# Editing a minibinder against an Arm DNA-binding domain

The target was an Arm DNA-binding domain-containing protein from Rhodobacterales, and the binder was a 90-residue helical minibinder.

Target sequence: MPVLSDAKVRALKPKEKPYKQADFDGLFLLVNPGGSKLWRCKYRWMGKEKLLSFGKYPDLSLKQARAQRDDARKLLAEPQFPSRPPWLC

Starting binder sequence: SSIKKAKSILRKMIKYIDEYERVQEEADQNEGNKKKQKKYKKEKKKILKKLMKLAKKFKKIAKKDPNVPKELKQMLHYLMRQIILLMRIQ

The binder began with its first and third helices against the site. Helix 1 ran from the target's W87 and L88 to strand residues including K50 and R40. Helix 3 faced the target's F81, W45, L75 and W87. However plausible they seem, all structures and binding effects here were computed, not measured.

## 1. Positions 81 and 82

Editing R to H at position 81 and Q to T at position 82 was predicted to destabilize the complex. Binder H81 still touched target L75 but lost arginine's hydrogen bond to its backbone. Binder T82 hydrogen-bonded to target W45 instead of Y43. Both side chains were shorter, so reach may have mattered. The starting binder remained the running best.

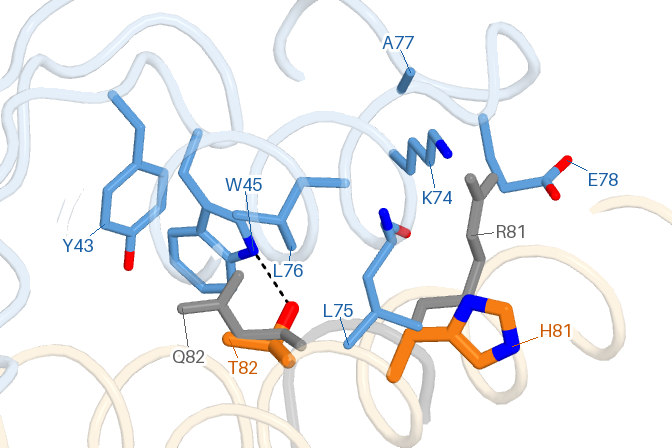
R to H at position 81 and Q to T at position 82 near target Y43, W45 and L75, with old side chains gray, new ones orange and target residues blue. Dashes in these pictures mark polar contacts in a single prediction; the text counts only contacts that most of the models share.

## 2. Position 78

Y to D at position 78 left predicted stability about the same, and was not kept. The tyrosine had rested against target W45, P79 and F81. Aspartate touched target Q80 and hydrogen-bonded to W45 and the F81 backbone, so polar bonds may have compensated for the missing ring.

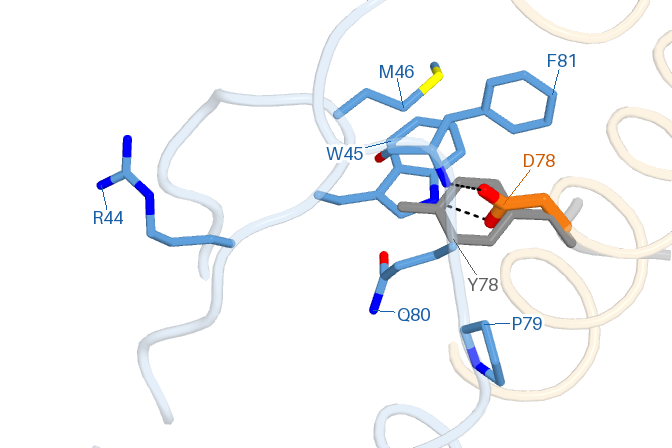
Y to D at position 78, with target W45, P79, Q80 and F81.

## 3. Positions 11 and 18

R to N at position 11, with D to H at position 18, was predicted to destabilize the complex severely. No reliable binding arrangement emerged, leaving the new contacts unknown. Binder R11 had hydrogen-bonded to the backbone of target W87, and binder D18 had formed a salt bridge with target K50. Disturbing both may have loosened helix 1.

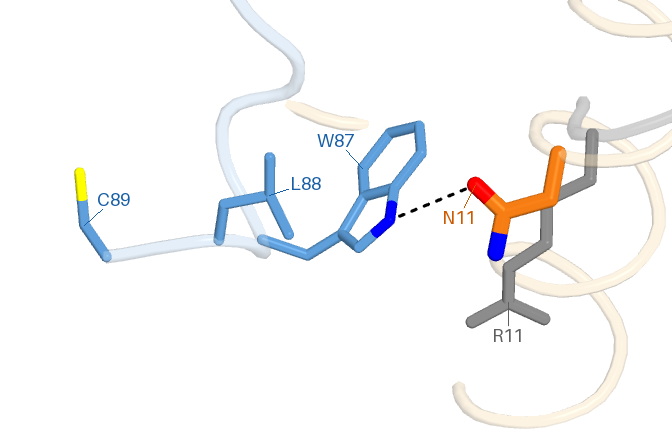
R to N at position 11, beside target W87, L88 and C89.

## 4. Positions 71 and 74

The pair E to K at position 71 and Q to R at position 74 was predicted to destabilize the complex. Binder E71 had hydrogen-bonded to target W87, binder Q74 to target Q80, and both had touched target F81. Neither replacement held a steady contact. Lysine cannot accept tryptophan's hydrogen bond as glutamate can, which may explain part of the loss.

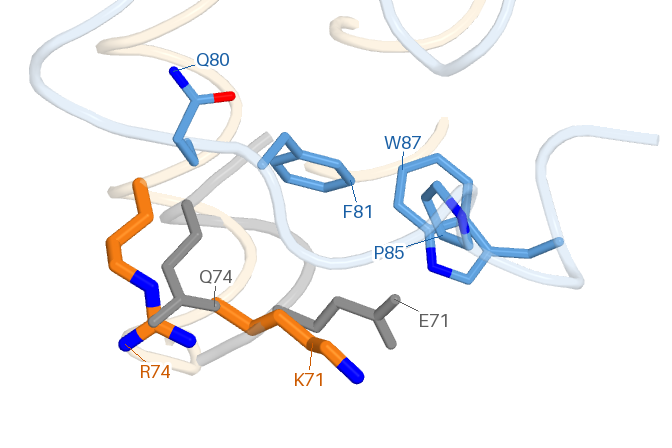
E to K at position 71 and Q to R at position 74, with target Q80, F81 and W87.

## 5. Positions 71, 78 and 89

Strong destabilization was predicted for E to F at position 71, Y to E at position 78 and I to Q at position 89. The binder could not be placed with confidence. The edits removed the hydrogen-bond partner of target W87, a ring against target W45, and a nonpolar side chain against target L52 and F54. Their separate effects were unknown.

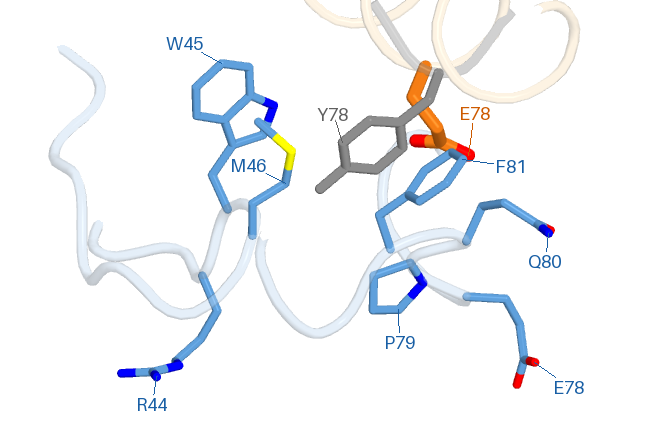
Y to E at position 78, laid onto the earlier design's pose near target W45, P79 and F81.

## 6. Positions 11 and 74

With R to Q at position 11 and Q to W at position 74, the complex was predicted to be less stable. Binder Q11 preserved the hydrogen bond to the backbone of target W87. Binder W74 touched target F81 but lost the bond to Q80, and binder E71 lost its hold on target F81 and W87. The bulky tryptophan may have displaced its neighbor.

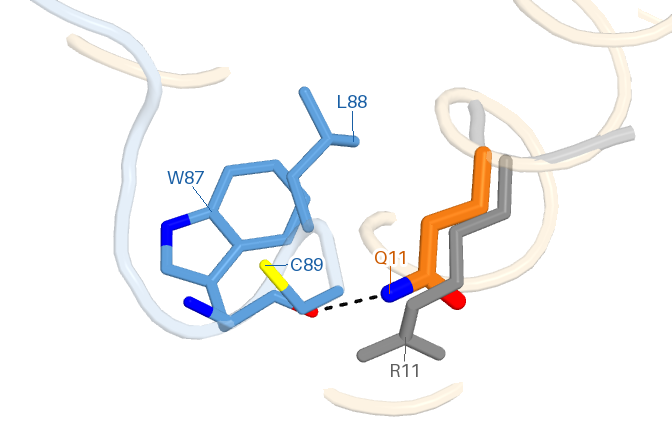
R to Q at position 11, near target W87 and L88.

## 7. Positions 24 and 74

Q to F at position 24 and Q to R at position 74 were together predicted to destabilize the complex. Binder F24 touched target S53 just as glutamine had, so the ring found no new partner. Binder R74 lay against target Q80 without the former hydrogen bond or F81 contact. Binder D28 also lost touch with target L38.

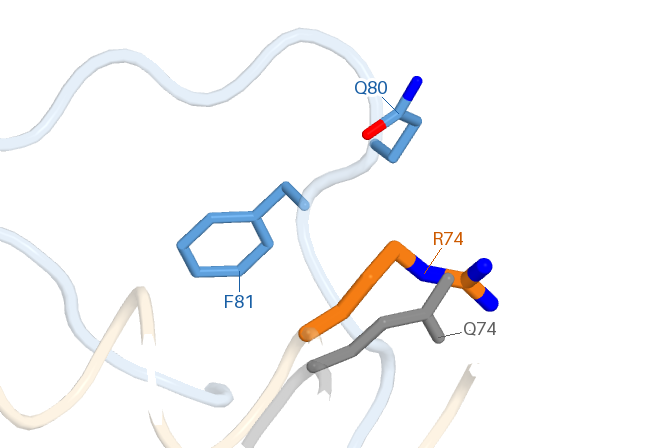
Q to R at position 74, beside target Q80 and F81.

## 8. Positions 11, 74 and 78

Combining R to Y at position 11, Q to N at position 74 and Y to L at position 78 brought a large predicted loss of stability. The model gave no trustworthy placement. The original residues had all met the target stretch from P79 to L88, and altering several of its partners at once may have been too disruptive.

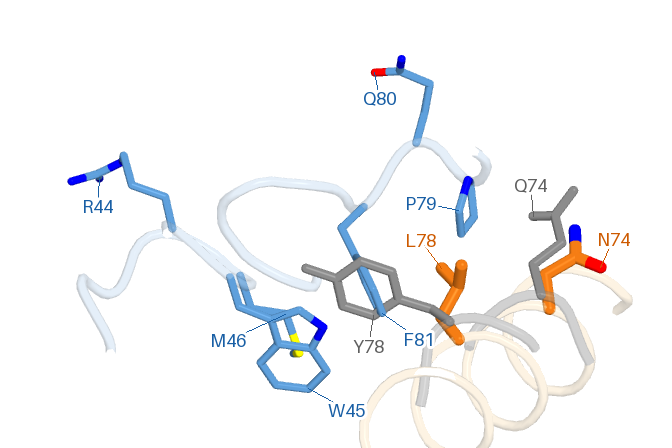
Y to L at position 78 and Q to N at position 74, with target W45, Q80 and F81.

## 9. Positions 18, 81 and 89

D to N at position 18, R to K at position 81 and I to V at position 89 made little difference to predicted stability. Binder N18 replaced the salt bridge to target K50 with a hydrogen bond, while binder K81 gained a salt bridge to target E78. Binder V89 touched target S53 and F54 but not L52. Gains and losses may have cancelled, and the starting binder stayed the running best.

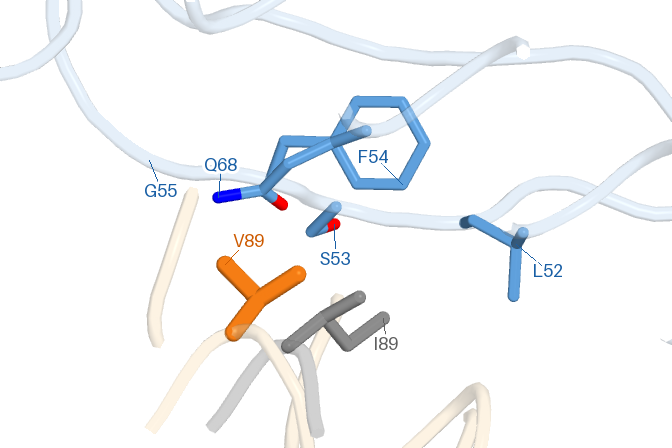
I to V at position 89, near target L52, S53 and F54.

## 10. Position 71

E to V at position 71 was by itself predicted to destabilize the complex greatly, and no dependable pose was found. Glutamate had lain against target F81 and W87 while hydrogen-bonding to W87. Valine is short and lacks an acceptor. The lysine and phenylalanine tried earlier also lack one, suggesting that this bond mattered.

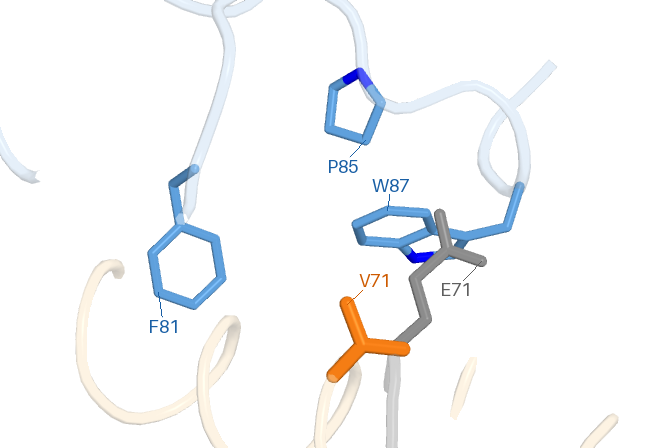
E to V at position 71, with target F81, P85 and W87.

## 11. Position 81

R to K at position 81 was predicted to stabilize the complex, and this design became the running best. Like arginine, lysine touched target L75 and hydrogen-bonded to its backbone. Binder I89 gained contact with target S53, but the contacts did not clearly explain the improvement.

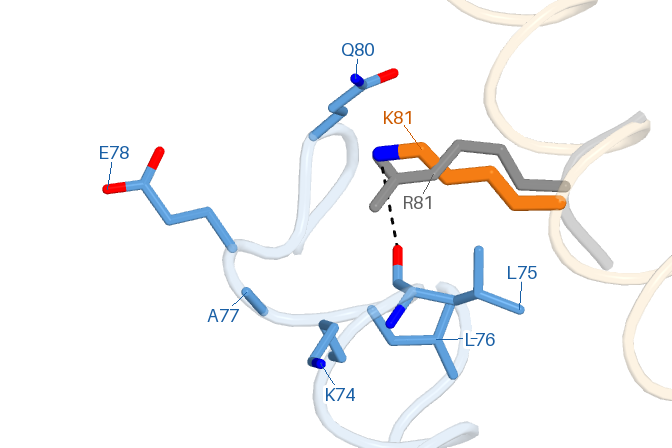
R to K at position 81, near target L75 and E78.

## 12. Position 14

Predicted stability hardly moved with I to F at position 14, which was not kept. The larger ring retained isoleucine's contacts with target W45 and L88 and added M46. Meanwhile, binder Y78 lost target M46 and binder I89 lost target L52 and S53, perhaps offsetting the gain.

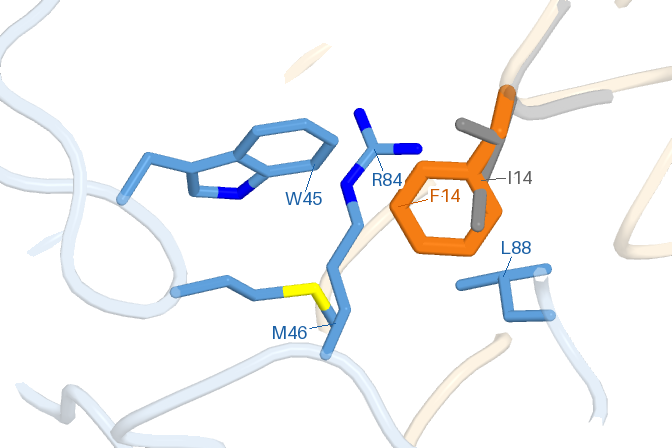
I to F at position 14, among target W45, M46 and L88.

## 13. Positions 31 and 89

E to Q at position 31 and I to A at position 89 were jointly predicted to stabilize the complex. Binder Q31, in a loop, kept contact with target K56 and added L38. Binder A89 lost target S53 but still touched L52 and F54, so a small side chain apparently sufficed. Neither edit could be credited alone, and both entered the running best.

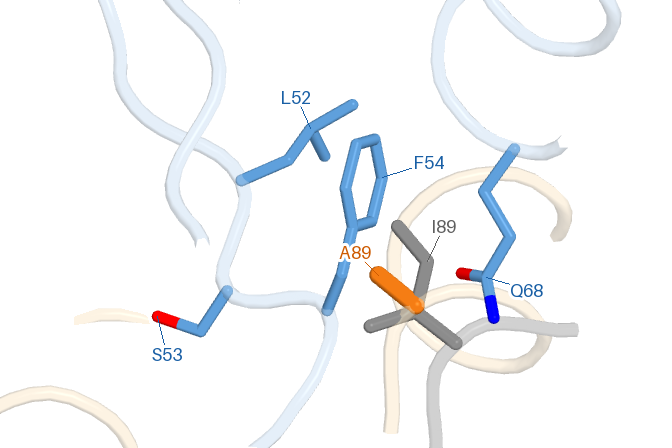
I to A at position 89, beside target L52, S53 and F54.

## 14. Positions 14, 31 and 75

I to F at position 14, Q to A at position 31 and M to V at position 75 were predicted to destabilize the running best. Binder F14 added target M46 and R84, and binder A31 hydrogen-bonded through its backbone to target K56. Binder V75 kept target F81 and W87 but lost methionine's contacts with M46 and P85. Neighboring binder E71 and Y78 also lost contacts. Since F14 had been neutral earlier, the shorter valine was a plausible, unproven cause.

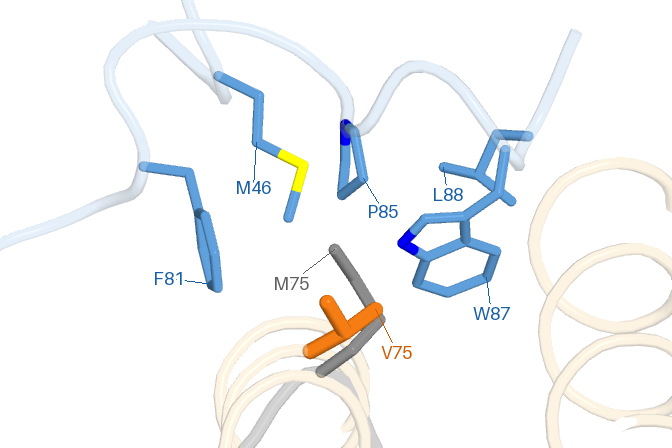
M to V at position 75, with target M46, F81, P85 and W87.

## 15. Positions 31, 32 and 78

Q to A at position 31, G to D at position 32 and Y to D at position 78 were predicted to stabilize the complex. Binder A31 touched target L38 and made a backbone hydrogen bond to K56. Where glycine had no steady contact, binder D32 touched target G34 and hydrogen-bonded to the side chain and backbone of S36.

Binder D78 gave up target M46 but kept the bond to the F81 backbone, and binder K81 gained a salt bridge with target E78. D78 alone had been neutral, so the loop may have supplied the gain, although this was not isolated. All three edits entered the running best.

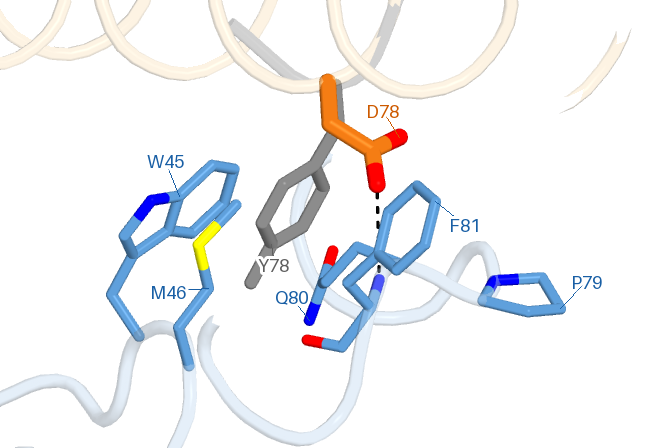
Y to D at position 78, near target W45, M46, Q80 and F81.

## 16. Positions 18 and 88

D to E at position 18, with R to M at position 88, left predicted stability essentially unchanged. Binder E18 formed a salt bridge with target R84 instead of K50, and binder E21 lost its hydrogen bond to target Y43. Binder M88 touched target D71, whereas arginine had only grazed Q68. Neither edit was kept.

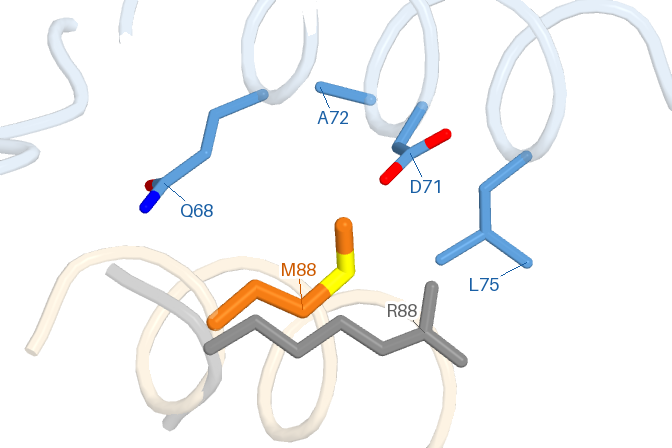
R to M at position 88, with target Q68 and D71.

## What this target wants from a binder

Design 15 was the best overall, with a confidently modelled interface and far greater predicted stability than the start. It carried A31, D32, D78, K81 and A89.

Final binder sequence: SSIKKAKSILRKMIKYIDEYERVQEEADQNADNKKKQKKYKKEKKKILKKLMKLAKKFKKIAKKDPNVPKELKQMLHDLMKQIILLMRAQ

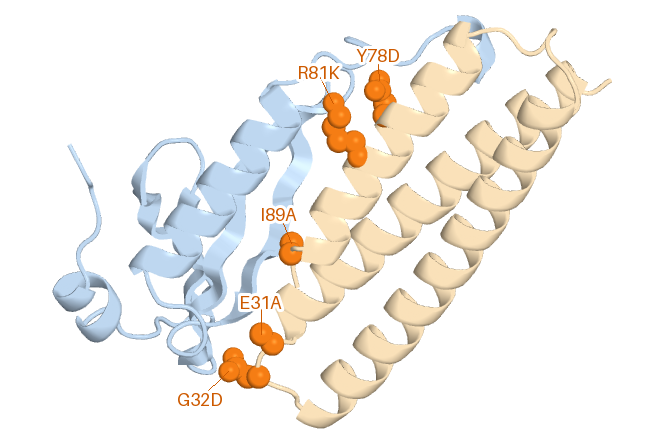
The whole final complex, with the target pale blue, the binder pale orange and side chains that differ from the start as orange spheres.

The predictions favored surrounding target F81 and W87 with a hydrogen-bonding glutamate at binder position 71, glutamine at 74 and a long nonpolar methionine at 75. Evidence was strongest for position 71. Farther along, they favored lysine at binder position 81 against target L75, retained glutamine at 82 against target Y43 and W45, and allowed a small nonpolar residue at 89 against target L52 and F54. Binder position 78 accepted tyrosine or aspartate, and 14 accepted isoleucine or phenylalanine.

In the best model, binder R11 bonded to the backbone of target W87, and acidic binder residues 18, 21, 25 and 28 paired with target K50 and R40. The favored binder loop had alanine at 31 and aspartate at 32, the latter bonding to target S36.

The predictions argued against removing the acceptor at binder position 71. More tentatively, because those edits never came alone, they disfavored replacing binder Q74, shortening M75 or Q82, and changing R11 and D18 together.